The starting design is a 78-residue minibinder against a RusA-like resolvase from an unclassified Caudoviricetes virus. Every structure and binding effect described here is predicted by computation, and none is measured in a laboratory.

Target: MARAGASARAGAPVVPVRSEDPSGEELSSMLGTLRAAREELPLVDYFCIHPSDWDGTRLSLNDRLHFRANADRTKFWRELSGILGRRIRARLSRGRVEVVYRFPDERRREVSNLQSTSKAILDGIVDAGIYPDDDDRHMIGPENLRDPVNGPHRVTVLLYGVP

Starting design: MKREDLEEWFREDLEEFREVLESGRYRLVEAKYNPSAGYFFLLKNKETGSESLFALPKPSSKEEARRILEEFKERYRR

Folding the sequences together gives this model.
């Protein structure tokens, strides 16, 4: 008579992962691990881009752009971030990036819609050689944040990581 | 945006940039034209050592933009 000790049949080396929601214990362990991974990455450097034509350069999920305009704006952020990134000496094996958006007024905005801008910036940072790649083995984020201070448009890119 | 409005807006960005340079907190590293980015000023923050880039709007002509860029370079070359 077979005894249930694993979901796999006797003689099989693999135990399949169940598709259930995480237990309270699993959730607690997950949160601890993900938070620790983030917190172990110190701030190493930063740079800023001050676009004079925000509306003409931003990439937002709310905008409906012709493909050429989208490509031009992508190139703007990627190339400027590459220029700035190449002047940074840090070479990091893995890291975390925060992209902080400043706006000239207190109107509510959804910075999550700016993910395409942040992606172009990150591509430029990878082009510059600061991080080896932007995949999940090398990069946490980017995280899109609203600058608590109002003022002329500015994008501050915070670079975290370890050698 | 009408041309007159664009030129006025461009001057306003230059005025803010002058204030940044006159603050004493930044050193001009490079003033340059790039086909993808247009005209820009690369500054180094003297306190943190980190760098910033001020991208100018597209000017009405390359000659006008070049003149303004050269004026800034001469004034702040030190």
């Amino acid at each position: 008579m077979a005894r249930a000790g694993a979901s796999a049949r006797a003689g099989a080396p693999v135990v399949p992962v169940r598709s259930e929601d995480p237990s309270g214990e699993e959730l607690s362990s997950m949160l601890g691990t993900l938070r620790a991974a983030r917190e172990e990455l110190p701030l190493v450097d930063y740079f800023c881009i001050h676009p004079s034509d925000w509306d003409g350069t931003r990439l937002s999920l709310n905008d409906r752009l012709h493909f050429r305009a989208n490509a031009d704006r992508t190139k703007f952020w990627r190339e400027l971030s590459g220029i700035l990134g190449r002047r940074i000496r840090a070479r990091l094996s893995r890291g975390r990036v925060e992209v902080v958006y400043r706006f000239p007024d207190e109107r509510r905005r959804e910075v999550s819609n700016l993910q395409s801008t942040s992606k172009a910036i990150l591509d430029g940072i990878v082009d510059a050689g600061i991080y080896p790649d932007d995949d999940d083995r090398h990069m946490i984020g980017p995280e899109n944040l609203r600058d608590p201070v109002n003022g002329p448009h500015r994008v501050t890119v915070l670079l975290y990581g370890v050698p | 945006m009408k041309r007159e409005d664009l030129e006025e807006w461009f001057r306003e960005d230059l005025e803010e940039f002058r204030e940044v340079l006159e603050s004493g907190r930044y050193r001009l590293v490079e003033a340059k034209y790039n086909p993808s980015a247009g005209y820009f000023f690369l500054l180094k923050n003297k306190e943190t050592g980190s760098e910033s880039l001020f991208a100018l709007p597209k000017p009405s002509s390359k000659e006008e933009a070049r003149r303004i860029l050269e004026e800034f370079k001469e004034r702040y070359r030190r």

The binder's third strand pairs with a target strand, with binder Glu51, Leu53 and Ala55 making backbone hydrogen bonds to target Cys48, His50 and Ser52. On the binder's second strand, Ala37, Phe40 and Leu42 rest against a target helix bearing Leu80, Ile83, Leu84 and Arg87. Each design is built from and compared with the template, the best design so far.

## Design 1

Would the binder be predicted to bind better or worse after Leu56 to Gln and Pro57 to Thr?

Result: Worse, apparently. Both original residues, at the end of the third strand, only graze target Ser52, and the variant has no reliable placement. Losing leucine's greasy bulk or proline's rigidity may unsettle the binder itself.

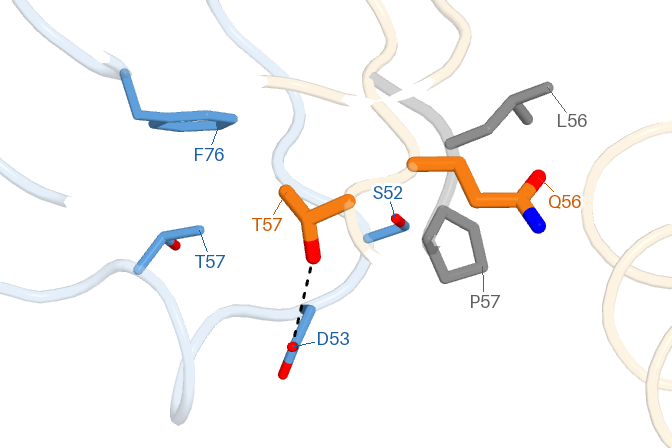
Leu56 to Gln and Pro57 to Thr near target Ser52, Asp53 and Phe76, with old side chains gray, new ones orange and target residues blue. Throughout, dashed lines are the polar contacts of just the one model drawn; the text counts only contacts that most of the models share.

## Design 2

Could Ala37 to Phe cost the binder some of its grip?

Result: No, the predicted grip stays about as before. On the second strand, alanine touches target Leu80, whereas phenylalanine reaches Lys75 and Phe76. The trade seems even, and the template keeps alanine.

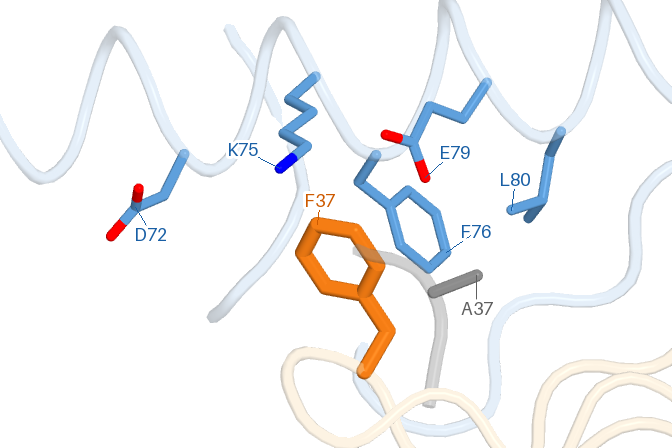
Ala37 to Phe beside target Lys75, Phe76 and Leu80.

## Design 3

Is the Asn34 to Tyr variant expected to keep, gain or lose binding?

Result: It is likely to lose a great deal. Asn34, on the first strand, lightly brushes target Glu79 and Ile83. With tyrosine no dependable complex emerges, perhaps because the ring lacks room beside the helix.

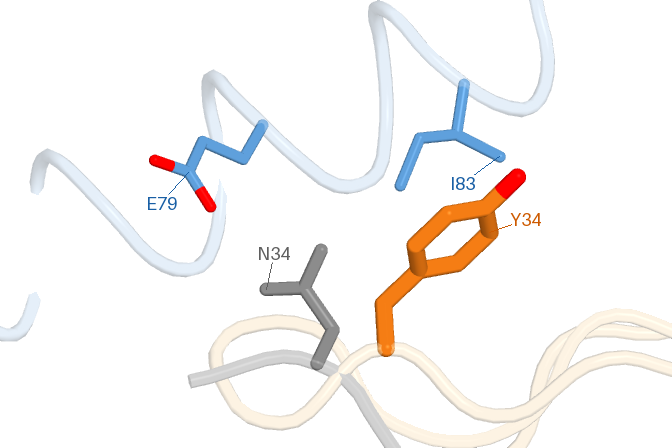
Asn34 to Tyr with target Glu79 and Ile83.

## Design 4

Ser52 to His: good idea or bad idea for binding?

Result: Good idea, as predicted affinity rises sharply. Both side chains sit on the third strand against target Cys48, but histidine also hydrogen-bonds to target His50, which plausibly secures the strand pairing. Elsewhere, binder Glu16 meets target Pro152, while binder Thr48 lets go of target Tyr46 and binder Ser50 loses its hydrogen bond to target Asp45. This design becomes the template.

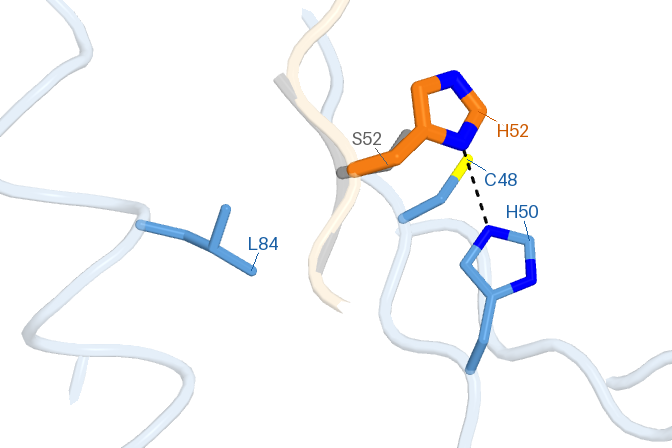
Ser52 to His near target Cys48, His50 and Leu84.

## Design 5

How do Ser36 to Leu and His52 to Trp alter the way the binder recognises the target?

Result: Predicted recognition worsens greatly. In the template, loop residue Ser36 hydrogen-bonds to target Glu79, and His52 to target His50. The variant cannot be placed with confidence. Leucine's side chain cannot hydrogen-bond and tryptophan may be too bulky, so either could be responsible.

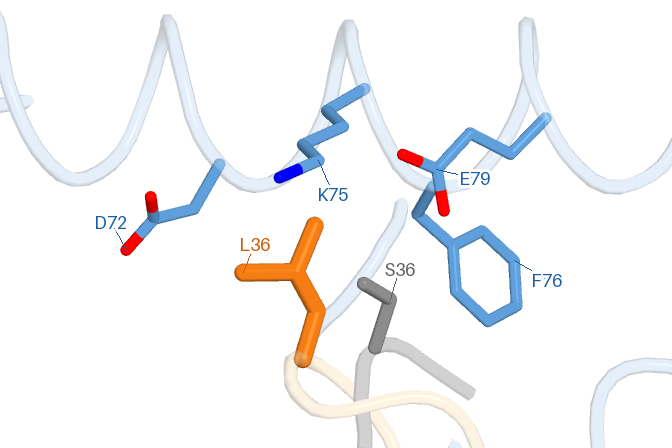
Ser36 to Leu, overlaid on the template's pose, near target Lys75, Phe76 and Glu79.

## Design 6

What is the binding outcome of Glu16 to Val with His52 to Lys?

Result: Severely impaired binding is predicted. Glu16, on the first helix, touches target Pro152 in the template, and His52 engages target Cys48 and His50. No convincing arrangement replaces these contacts. Flexible lysine may be a poor substitute for histidine's ring, though valine could also contribute.

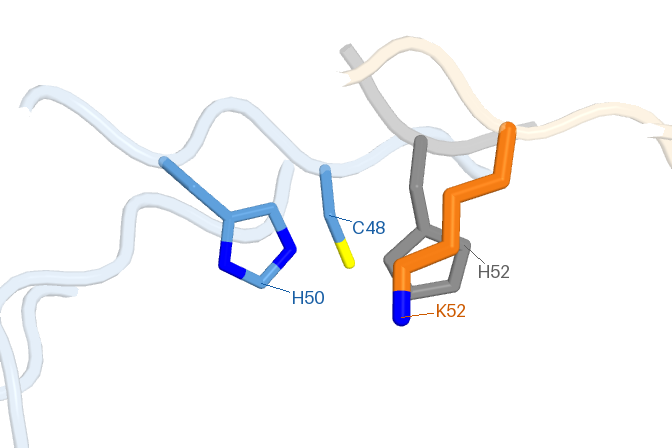
His52 to Lys beside target Cys48 and His50.

## Design 7

Would binding be better or worse after Ser36 to Lys and Leu53 to Thr?

Result: Far worse, by prediction. The template's Ser36 bonds to target Glu79, and its Leu53 nestles against target Leu80 and Leu84. The variant's position is uncertain. Small, polar threonine probably suits that hydrophobic patch poorly, but its effect cannot be separated from lysine's.

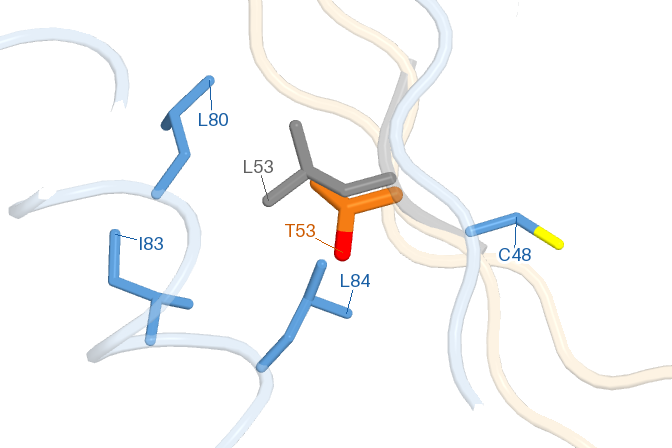
Leu53 to Thr, overlaid on the template's pose, with target Cys48, Leu80, Ile83 and Leu84.

## Design 8

Could Asp13 to Glu weaken the binder's hold?

Result: Yes, the modelled hold loosens drastically. Asp13, on the first helix, has no lasting contact with the target, and the variant finds no trustworthy fit. The contacts do not explain why one extra methylene costs so much.

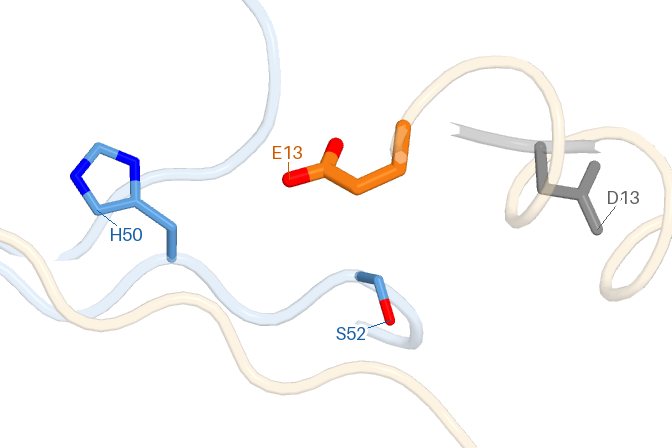
Asp13 to Glu, overlaid on the template's pose, near target His50 and Ser52.

## Design 9

Should Leu42 to Glu with Phe54 to Met keep, gain or lose binding?

Result: A heavy loss is expected. The template's Leu42 lies along target Arg87 and its Phe54 against target His50, but the variant has no clear binding mode. Although glutamate could in principle pair with arginine, losing a nonpolar surface, an aromatic ring or both may matter more.

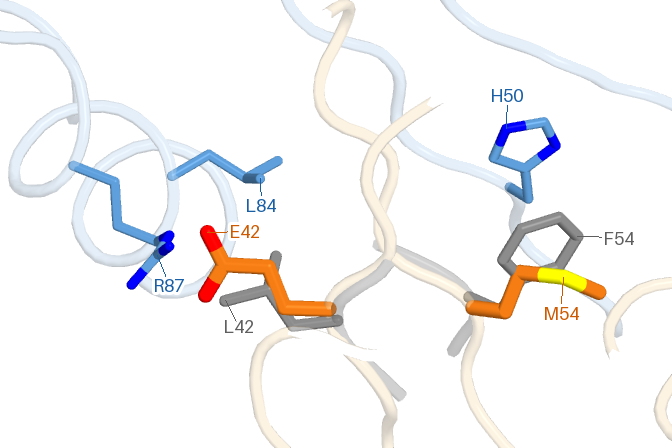
Leu42 to Glu and Phe54 to Met, overlaid on the template's pose, with target His50, Leu84 and Arg87.

## Design 10

Is Glu16 to Lys a good or bad idea for binding?

Result: A bad idea, since predicted binding drops. Glutamate rests on target Pro152, while lysine finds no consistent partner. The lost contact or the reversed charge could account for this.

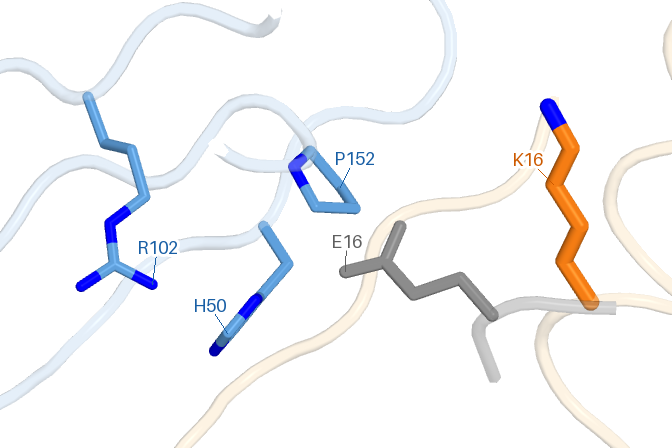
Glu16 to Lys near target His50, Arg102 and Pro152.

## Design 11

How is recognition affected by Leu42 to Gln and Ser50 to Trp?

Result: Computed recognition becomes much poorer. In the template, Leu42 contacts target Arg87, and Ser50, on the third strand, contacts target Tyr46. The variant does not settle reliably, possibly because glutamine is too polar or tryptophan crowds the paired strands.

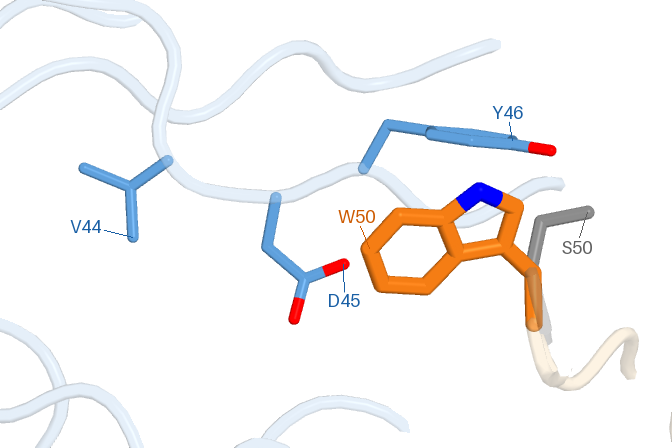
Ser50 to Trp beside target Val44, Asp45 and Tyr46.

## Design 12

How would you characterise binding after Glu16 to Ile and Pro57 to Asn?

Result: It is predicted to be greatly impaired. The template's Glu16 meets target Pro152 and its Pro57 skims target Ser52, whereas the variant's contacts cannot be assigned. As in design 1, removing proline may loosen the loop, but neither design tests that alone.

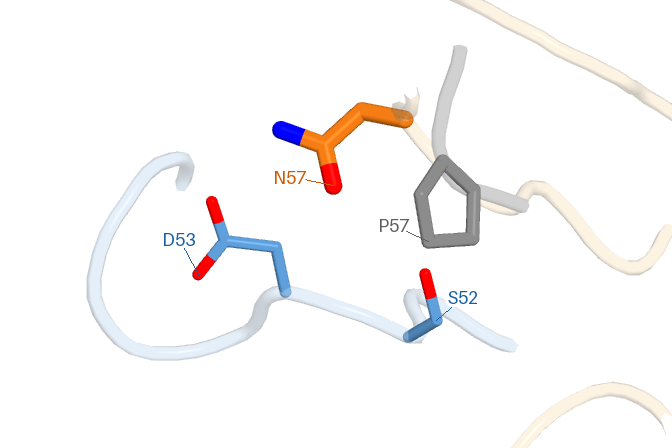
Pro57 to Asn, overlaid on the template's pose, near target Ser52 and Asp53.

## Design 13

Would the binder bind better or worse after Asp13 to Glu and Phe40 to Tyr?

Result: Far better, in the prediction. Glu13 reaches target Ser52, where aspartate has no steady partner, and Tyr40 lies on target Ile83 as phenylalanine does. Binder Ser36 gains packing against target Glu79, while binder Glu16 leaves target Pro152.

Only Tyr40 distinguishes this from design 8, so tyrosine appears to help when Glu13 is present, although its own contacts do not show why. Both substitutions enter the template.

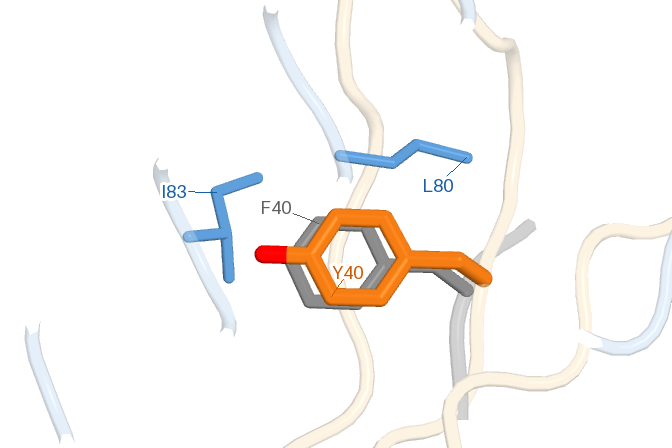
Phe40 to Tyr beside target Leu80 and Ile83.

## Design 14

Could Leu56 to Val cost the binder some grip?

Result: Yes, the predicted grip loosens. Either side chain only skims target Ser52, yet binder Trp9 loses target Asp53 and binder Glu13 loses target Ser52, while binder Arg75 gains target Pro152. The shorter valine may shift how the first helix sits.

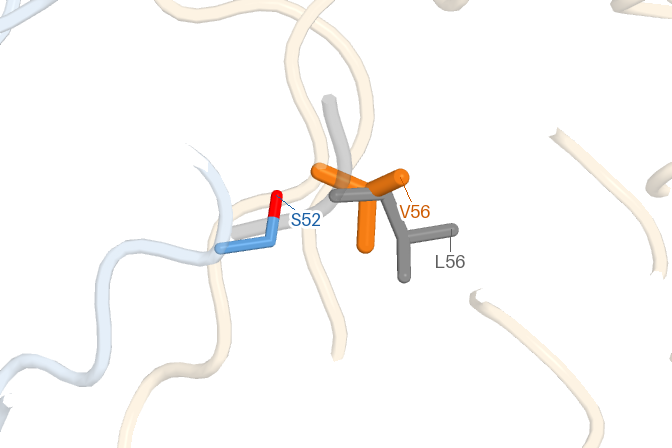
Leu56 to Val near target Ser52.

## Design 15

Is a variant with Tyr39 to Leu and Tyr40 to Leu expected to keep, gain or lose binding?

Result: It is likely to gain binding. On the second strand, position 39 has no steady target contact before or after, while position 40 switches from target Ile83 to Leu80. Binder Leu53 picks up Ile83, though binder Ser36, Ala37 and Leu42 lose packing on target Glu79, Leu80 and Leu84, respectively. The hydrophobic surfaces may mesh better, but neither substitution can take sole credit. Both are kept.

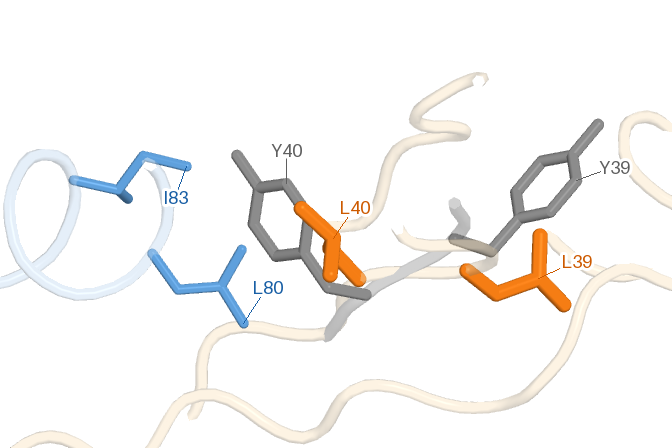
Tyr39 to Leu and Tyr40 to Leu near target Leu80 and Ile83.

## What the target asks of a binder

Design 15 is the best overall, with a confidently modelled interface and far better predicted binding than the start. It carries Glu13, Leu39, Leu40 and His52.

Its sequence: MKREDLEEWFREELEEFREVLESGRYRLVEAKYNPSAGLLFLLKNKETGSEHLFALPKPSSKEEARRILEEFKERYRR

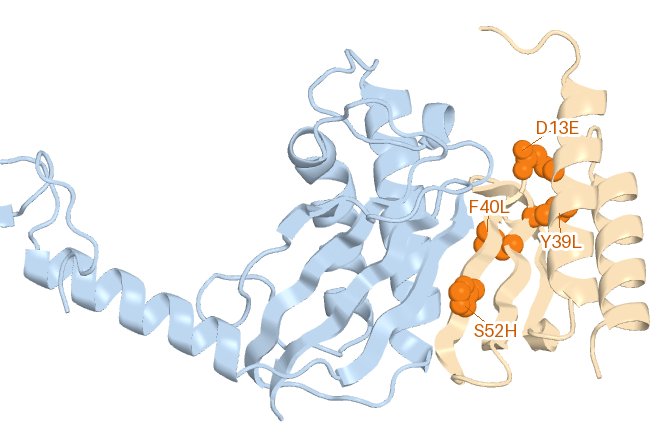
The whole final complex, with the target pale blue, the binder pale orange and side chains that differ from the start as orange spheres.

The predictions favor a binder strand whose backbone pairs with target Cys48, His50 and Ser52. Along it, binder His52 has the clearest support, offering a compact ring that hydrogen-bonds to target His50. Binder Glu51 forms a salt bridge with target Arg87, and aromatic Phe54 leans on target His50.

Against the target helix, they favor nonpolar side chains: binder Leu40, Leu42 and Leu53 cover the stretch from Leu80 to Arg87, and binder Ala37 and Ala55 meet Phe76. At the edges, the binder's small, polar Asn34 bonds to target Glu79, while its Trp9 and Glu13 touch target Asp53 and Ser52. Glu13 is favored only alongside a change at position 40.

The predictions disfavor tyrosine at binder position 34, lysine at 16 and valine at 56. Less certainly, because these substitutions come in pairs, they also argue against polar residues at 42 or 53, tryptophan at 50, and replacing Ser36, His52, Phe54 or Pro57.